# A helical minibinder against a Spirochaetota acylphosphatase

The starting design was a 91-residue helical minibinder that laid two of its helices and a loop across one face of an acylphosphatase from Spirochaetota. Every structure and every verdict on binding here came from computation, and none from experiment.

Target sequence: MTAVRVRVHGRVQGVGFRYSTRYKAQELGITGWVRNEFDGTVLVEAEGNEEAIKSFVSWLKTGPPPARVESVDVQKKAPTESWRRFSVR

Starting binder sequence: MSEVEREVAEAKDFQELALTVNRLLRDGYRRGNVKEVAKAIIRALNEKGASPETRRYVLYVVLREAASEVYGLDDDISDEEFEEYVKRLLA

This is the structural model for those sequences.
């Protein structure tokens, strides 16, 4: 079980990023959440098996087609929350 | 509704299209006419020759994101329930 906190920079709000992230997380069996931040970034917390999390973070570096991801900040963390699903906030 | 169709037609790439559609749908949700707005968007996408993938993205991703932004209700309905909603909206 691996957990990460990811901040996504770029043209990433208003382009369907949050719900695309939820669909990708569901595909990979990942729990957690995604939200828009006031600074224009998208913030993600995710928990899942190590291989799924690696795939998920790799996907976040690109995002859906209309997004323009400039960079991601990835912080590993201990799994400390029990999520049942992946939520959009 | 010709204003909605015009704005969609004028979008020059997929990013501009997604931003434009998101704004139009949020306005539609707030005004209570999202059904008319969504149908106008779909007509404009068809006239542009938008790919099936682009049409699906607009309907199932951007529409849902716009609804969540207006209502703040991110987990109230399942993906399956939302797809059913979209089918009824466009029937």
């Amino acid at each position: 079980m691996t957990a990460v906190r990811v901040r996504v920079h770029g043209r990433v709000q208003g382009v369907g990023f949050r719900y695309s992230t939820r669909y990708k997380a569901q595909e990979l069996g990942i729990t957690g959440w995604v939200r828009n931040e006031f600074d224009g970034t998208v913030l993600v917390e995710a928990e899942g098996n190590e291989e799924a999390i690696k795939s998920f973070v790799s996907w976040l570096k690109t995002g859906p087609p209309p997004a323009r991801v400039e960079s991601v900040d990835v912080q590993k963390k201990a799994p400390t929350e029990s999520w049942r699903r992946f939520s959009v906030r | 509704m010709s204003e909605v169709e015009r704005e969609v037609a004028e979008a020059k790439d997929f990013q501009e299209l997604a931003l434009t559609v998101n704004r139009l749908l949020r306005d539609g949700y707030r005004r209570g006419n999202v059904k008319e707005v969504a149908k106008a968007i779909i007509r404009a996408l068809n006239e542009k020759g938008a790919s099936p993938e682009t049409r699906r993205y607009v309907l199932y991703v951007v529409l849902r994101e716009a609804a969540s932004e207006v209502y703040g209700l991110d987990d109230d309905i399942s993906d399956e329930e939302f797809e059913e909603y979209v089918k009824r909206l466009l029937a």

Binder helix 2 rested against the target's R11, G14 and V15 and its prolines P65 and P66. Helix 4 crossed the target's G16 and the start of the helix that follows, including R18, Y19 and Y23. Beyond it, an acidic stretch of the binder reached the target's R22 and C-terminal tail. Each round made one swap in the running best, initially this design, and was judged against it.

## The two contact helices

Round 1 tried L19->H in helix 2, where the leucine lay against the target's R11, G14 and V15. The variant was expected to be a much weaker binder, and the model could not place it reliably. Histidine is flatter and more polar than leucine, and probably made a poor cover for this largely nonpolar patch.

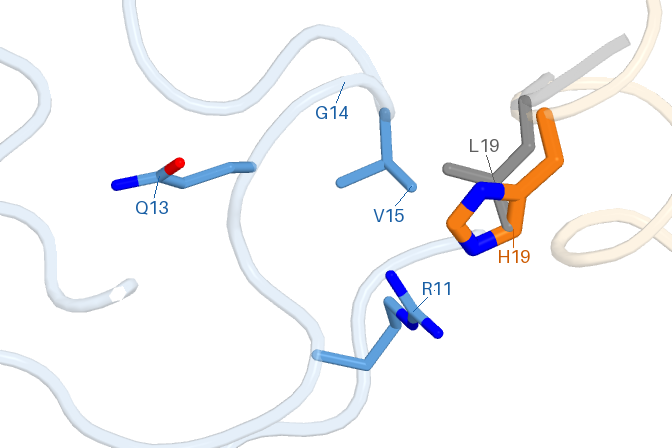
L19->H near target R11, Q13, G14 and V15, with the variant overlaid on the earlier pose, the old side chain gray, the new one orange and target residues blue. Here and below, any dashes link polar atoms that lie close in one sampled model; the text follows the consensus of the predictions, so the two can differ.

In round 2 the swap was R64->L in helix 4. The arginine leaned on target Y19, close to the like charge of target R22. The calculation strongly disfavored the change, and no dependable complex emerged. Any relief of charge repulsion was apparently outweighed by losing a long side chain whose flat, polar tip can suit an aromatic neighbor.

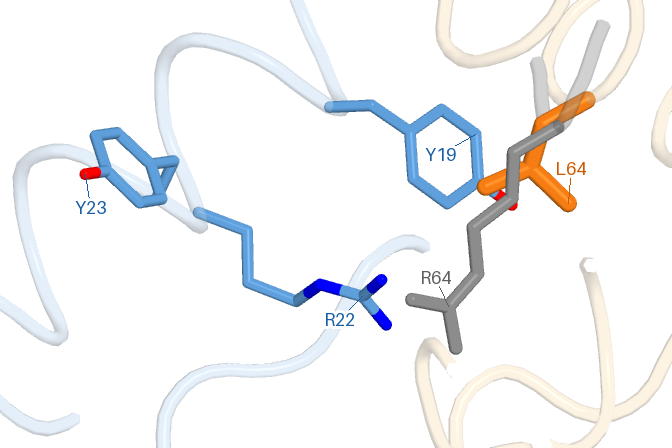
R64->L beside target Y19, R22 and Y23.

## The acidic loop

Round 3 made D76->E, at a loop position with no consistent contact with the target. This design was predicted to bind far more tightly and became the running best. The glutamate had no consistent partner either, so the contacts do not explain the gain. An extra methylene might have altered the loop's preferred shape, but that is conjecture.

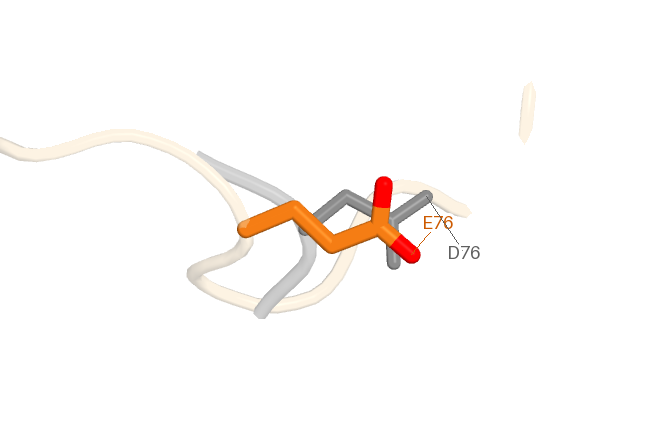
D76->E, with no target residue near enough to be drawn.

Next door, round 4 tested I77->L, where the isoleucine likewise made no lasting contact with the target. The swap was predicted to be strongly deleterious. The leucine only grazed target R22, which hardly accounts for so large an effect. Moving the branch point may have disturbed how the loop sat against the rest of the binder.

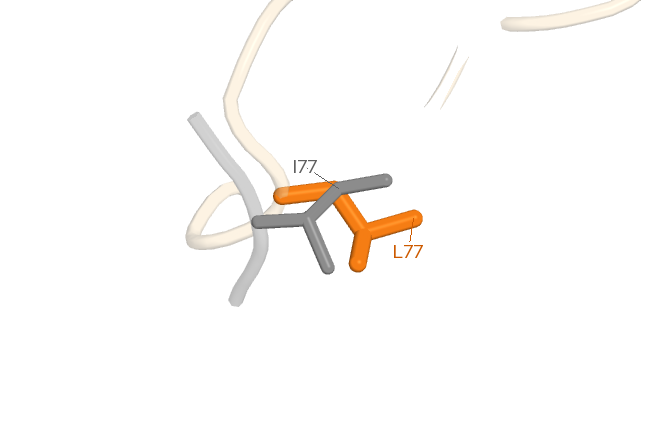
I77->L, with no target residue close enough to appear.

## Around the target's G16 and Y19

Round 5 introduced V61->L in helix 4, where the valine touched target G16 and Y23. The variant was expected to be a weaker binder, and valine stayed. The leucine met target Y19 and S20 instead. Binder Y57 picked up contact with target G16 and binder D75 gained a backbone hydrogen bond to target R22, but binder R64 lost a hydrogen bond to target Y23 that was present in the running best. The longer side chain seems to have nudged the helix out of its close fit.

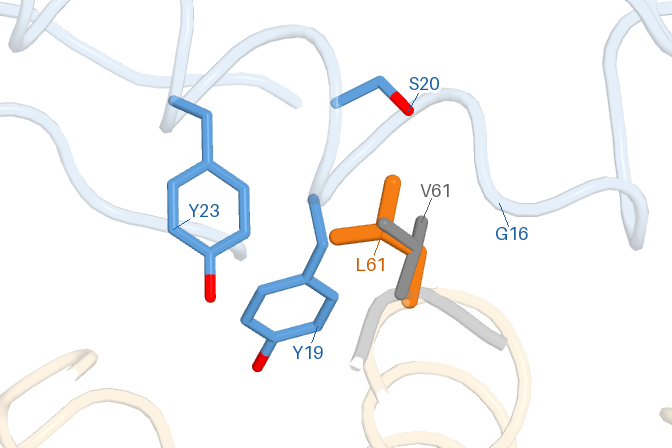
V61->L among target G16, Y19, S20 and Y23.

In round 6, D74->L replaced a loop aspartate that just brushed V88 and R89 in the target's tail. By the model, this design was far less likely to bind, and its position on the target was uncertain. Such light contacts explain little. Aspartate often stabilizes turns by hydrogen bonding to nearby backbone, and a role of that kind could have been lost.

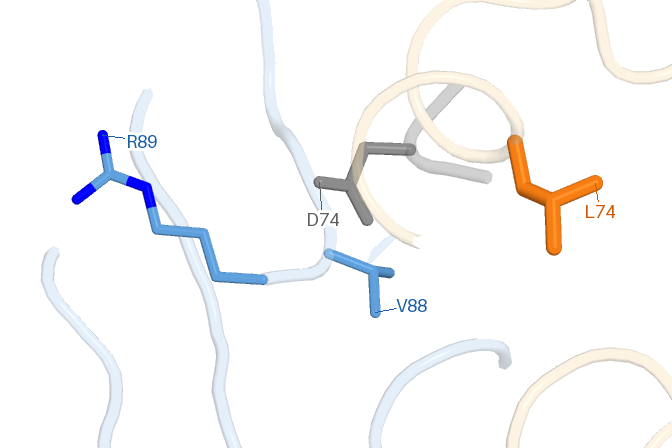
D74->L near target V88 and R89.

Round 7 brought E65->K to helix 4. The glutamate hydrogen bonded to the backbone of target G16, F17 and R18, formed a salt bridge with R18 and lay against Y19. The lysine variant was predicted to bind much more weakly, with no trustworthy docking. Backbone NH groups at the start of a helix make a natural nest for an anion, especially with an arginine alongside. Lysine could not accept those hydrogen bonds and would presumably have been repelled.

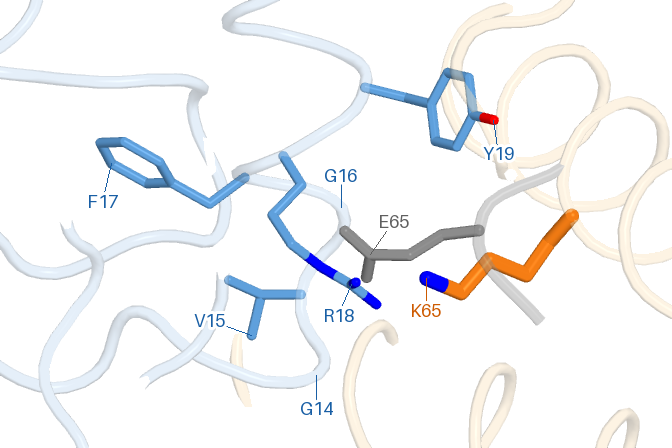
E65->K, overlaid on the earlier pose, beside target G14 through Y19.

## The rim near the target's P66

Round 8 turned to helix 2 with Q15->T. The glutamine touched target R11 and P66 and hydrogen bonded to the P66 backbone. The calculation favored this swap, and it joined E76 in the running best. Threonine gave up the R11 contact but kept the backbone bond and added a hydrogen bond to target R68. Its short side chain probably held a hydroxyl in a useful place with less flexibility to lose.

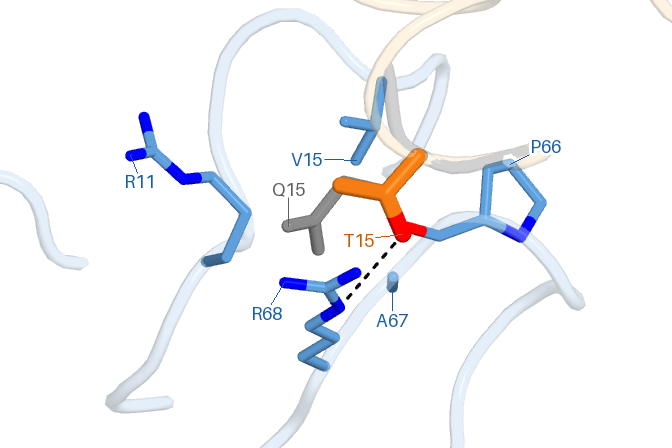
Q15->T with target R11, V15, P66, A67 and R68.

## Beside the target's R18 and R22

Round 9 revisited R64->L, now with E76 and T15 in place. Here the arginine hydrogen bonded to target Y23, besides lying against Y19 and near R22. The swap was again predicted to be strongly deleterious. This time a pose was obtained, in which leucine still touched Y19 but offered Y23 no hydrogen bond. The backbone bond from binder Y60 to target Y23 also went, as did the bond from binder E65 to the target R18 backbone. The arginine appeared to help seat this whole stretch of helix 4.

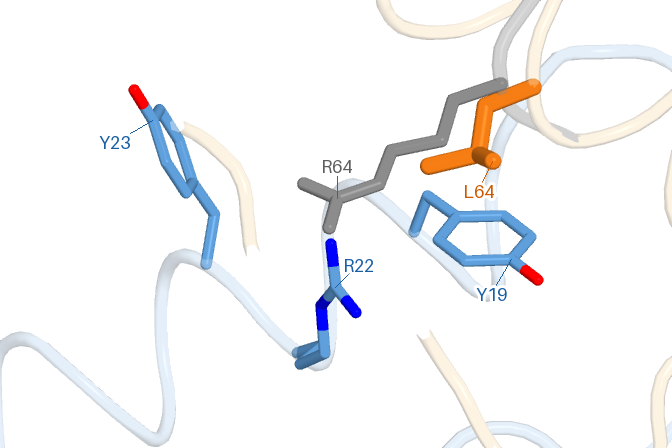
R64->L in the updated binder, with target Y19, R22 and Y23.

The swap in round 10 was E65->V. At this stage the glutamate bonded to the backbone of target G16 and R18, paired with R18's charge and touched Y19. The result was expected to be a far weaker binder, and the model found no convincing placement. Since a neutral side chain fared badly just as a positive one had, loss of the carboxylate was the likely common cause.

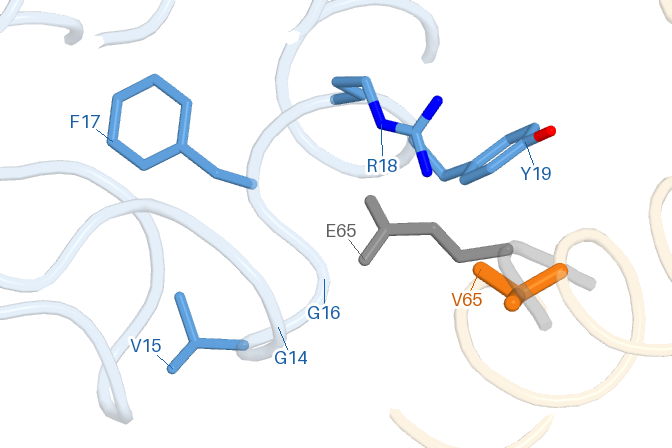
E65->V next to target G14 through Y19.

Round 11 applied D75->V to the loop. This aspartate formed a salt bridge with target R22, touched S87 and hydrogen bonded to the V88 backbone. The calculation heavily disfavored the valine, leaving the complex poorly defined. Valine could supply neither polar interaction, so the loop probably lost its tether to the target's helix and tail.

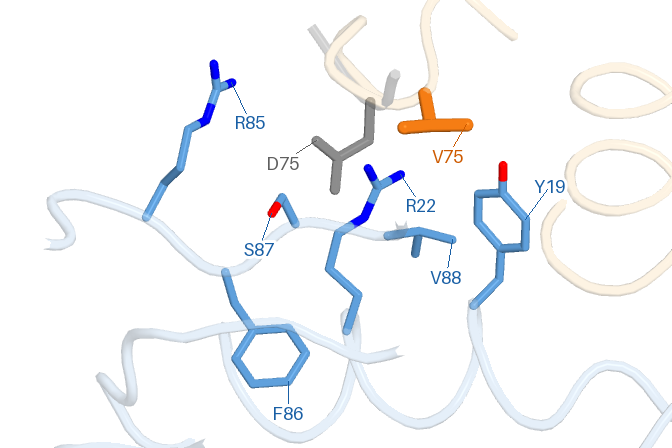
D75->V with target Y19, R22 and R85 through V88.

With round 12 came R64->M, again replacing the arginine that lay against target Y19 and bonded to Y23. The model made this variant much less likely to bind and gave it no reliable pose. Methionine has more reach and flexibility than leucine, so the two results together suggested that the guanidinium group itself mattered.

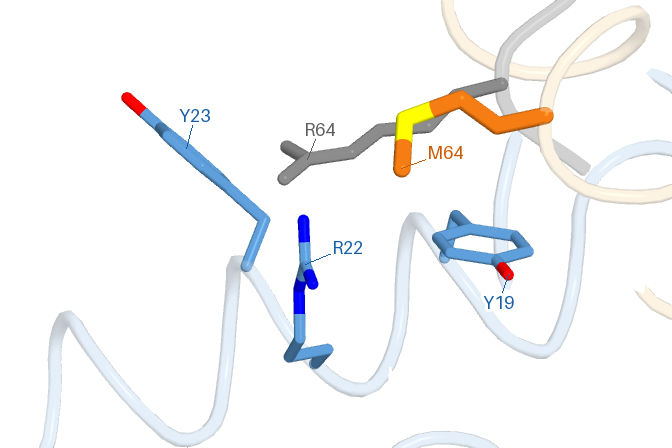
R64->M near target Y19, R22 and Y23.

## The proline patch and the target's tail

Round 13 examined F14->L in helix 2, where the phenyl ring covered target P65 and P66. The swap was predicted to be neutral, and the running best kept phenylalanine. Leucine touched only P66, while binder Y57 gained a hydrogen bond to the target G16 backbone. A smaller nonpolar group was apparently adequate, perhaps with that new bond offsetting the lost contact.

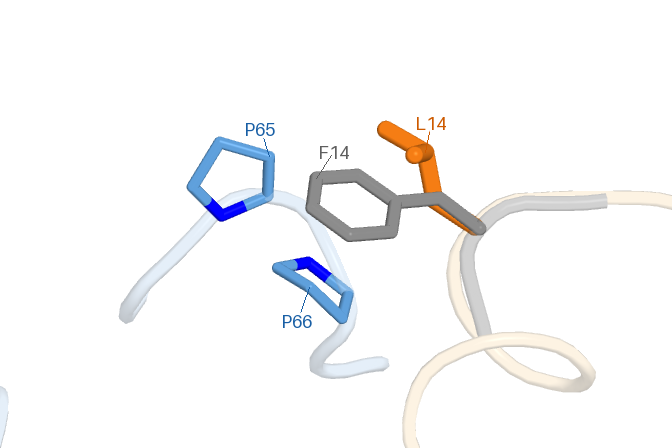
F14->L against target P65 and P66.

In round 14 the loop received D74->M, where the aspartate now made glancing contact with target Y19 and V88. Binding was predicted to be far weaker, and the model did not settle on a pose. As with leucine, the sparse contacts gave no explanation, though both results would fit a loop that needs a small or acidic residue here.

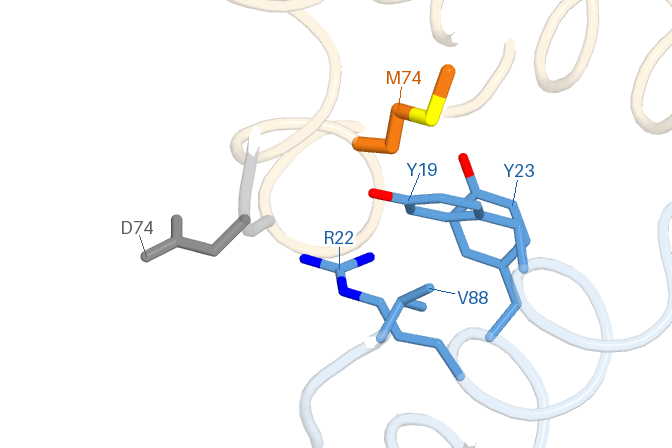
D74->M, superimposed on the earlier pose, with target Y19, R22, Y23 and V88.

Round 15 tried F14->Y, adding a hydroxyl to the ring that lay over target P65 and P66. This was strongly disfavored by the calculation. Tyrosine still touched both prolines, and binder D74 gained contact with target R89, but binder Y60 lost its backbone hydrogen bond to target Y23. Given that leucine was tolerated, the extra length or polarity may have shifted the binder, although the local contacts showed no obvious fault.

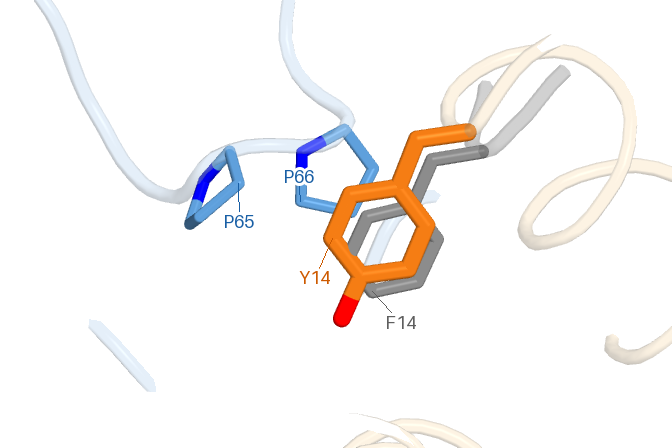
F14->Y over target P65 and P66.

Round 16 made Y57->I in helix 4. The tyrosine nestled against target V15, P64 and P66 and hydrogen bonded to S20 and the V15 backbone. The variant was expected to be a much weaker binder. Isoleucine touched only P65 and P66, and farther along the helix binder Y60 and R64 both lost their bonds to target Y23. Tyrosine probably suited this pocket because its ring covered nonpolar surface while its hydroxyl reached polar partners.

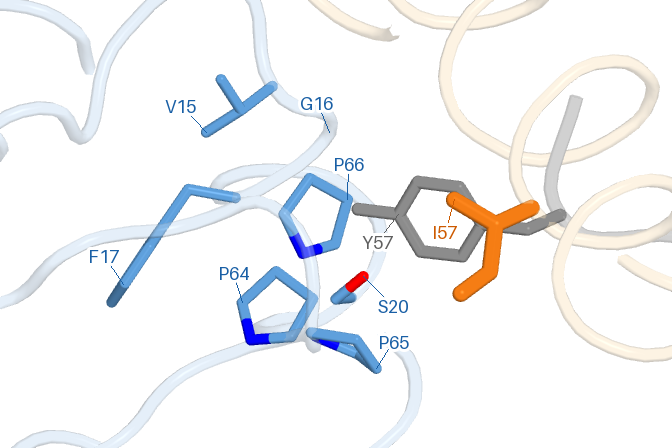
Y57->I with target V15, G16, F17, S20 and P64 through P66.

## Polar contacts at the edges

Round 17 tested T15->N, exchanging the threonine that bonded to target R68 and the P66 backbone. The change was predicted to be highly deleterious, and no credible docking resulted. Glutamine and threonine had both reached that backbone, so polarity alone seemed insufficient. Asparagine may have presented its amide at the wrong distance or angle.

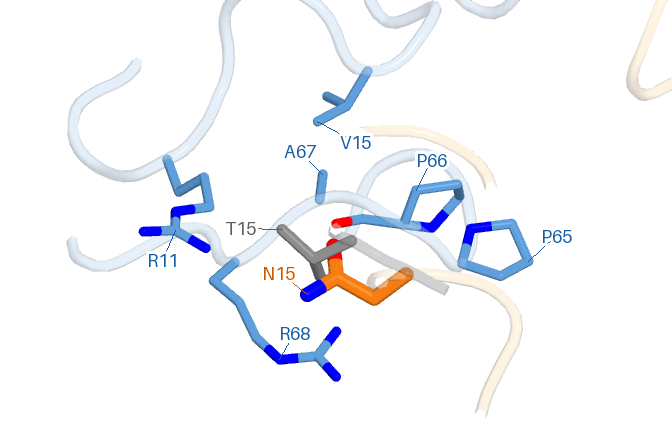
T15->N near target R11, V15 and P65 through R68.

In round 18, E69->I replaced a helix 4 glutamate that formed a salt bridge with target R18. By the model, the variant was far less likely to bind, and its placement was unresolved. Isoleucine removed the charge pairing, which probably mattered even with binder E65 still available to the same arginine.

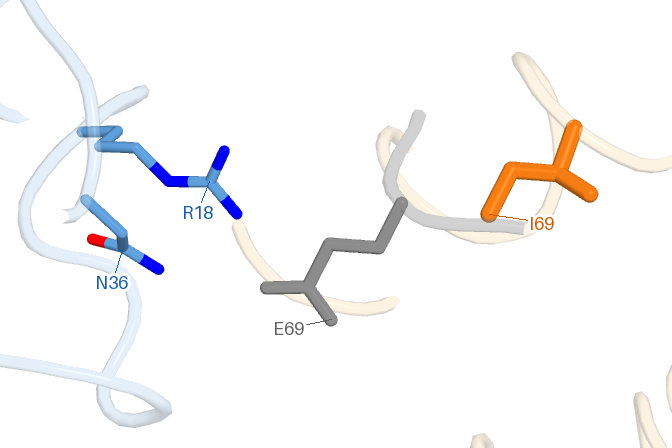
E69->I, overlaid on the earlier pose, near target R18 and N36.

## What the target wants

The best design overall was the one from round 8, carrying D76->E and Q15->T. It was predicted to bind far more tightly than the starting design, and its interface was modelled with confidence.

Final binder sequence: MSEVEREVAEAKDFTELALTVNRLLRDGYRRGNVKEVAKAIIRALNEKGASPETRRYVLYVVLREAASEVYGLDDEISDEEFEEYVKRLLA

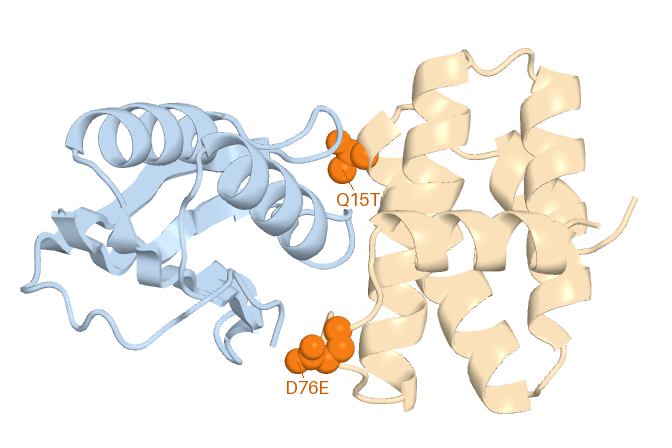
The whole final complex, with the target pale blue, the binder pale orange and the side chains that differ from the start as orange spheres.

The predictions favored a binder that meets this target's arginines with acids. Binder E65 occupied the backbone nest at target G16 to R18, E69 also paired with target R18, and D75 linked target R22 to the tail. Binder D13 and D79 paired with target R68 and R22 respectively, though neither was varied. Charge matching had an exception in binder R64, which was preferred to nonpolar replacements beside target Y19 and Y23 despite the nearby R22.

Across the target's glycines, V15 and prolines, the calculations favored a close fit: leucine at binder position 19, compact valine at 61, phenylalanine or leucine at 14, and tyrosine at 57 for both its ring and its hydroxyl. At position 15, threonine was preferred for hydrogen bonding to target R68 and the P66 backbone. In the loop, the model favored D74, E76 and I77, for reasons their contacts did not reveal.

The changes to avoid, by these predictions, were replacing the interface acids with nonpolar or positive side chains, adding polarity at binder positions 14 or 19, lengthening the side chain at 61 and using asparagine at 15.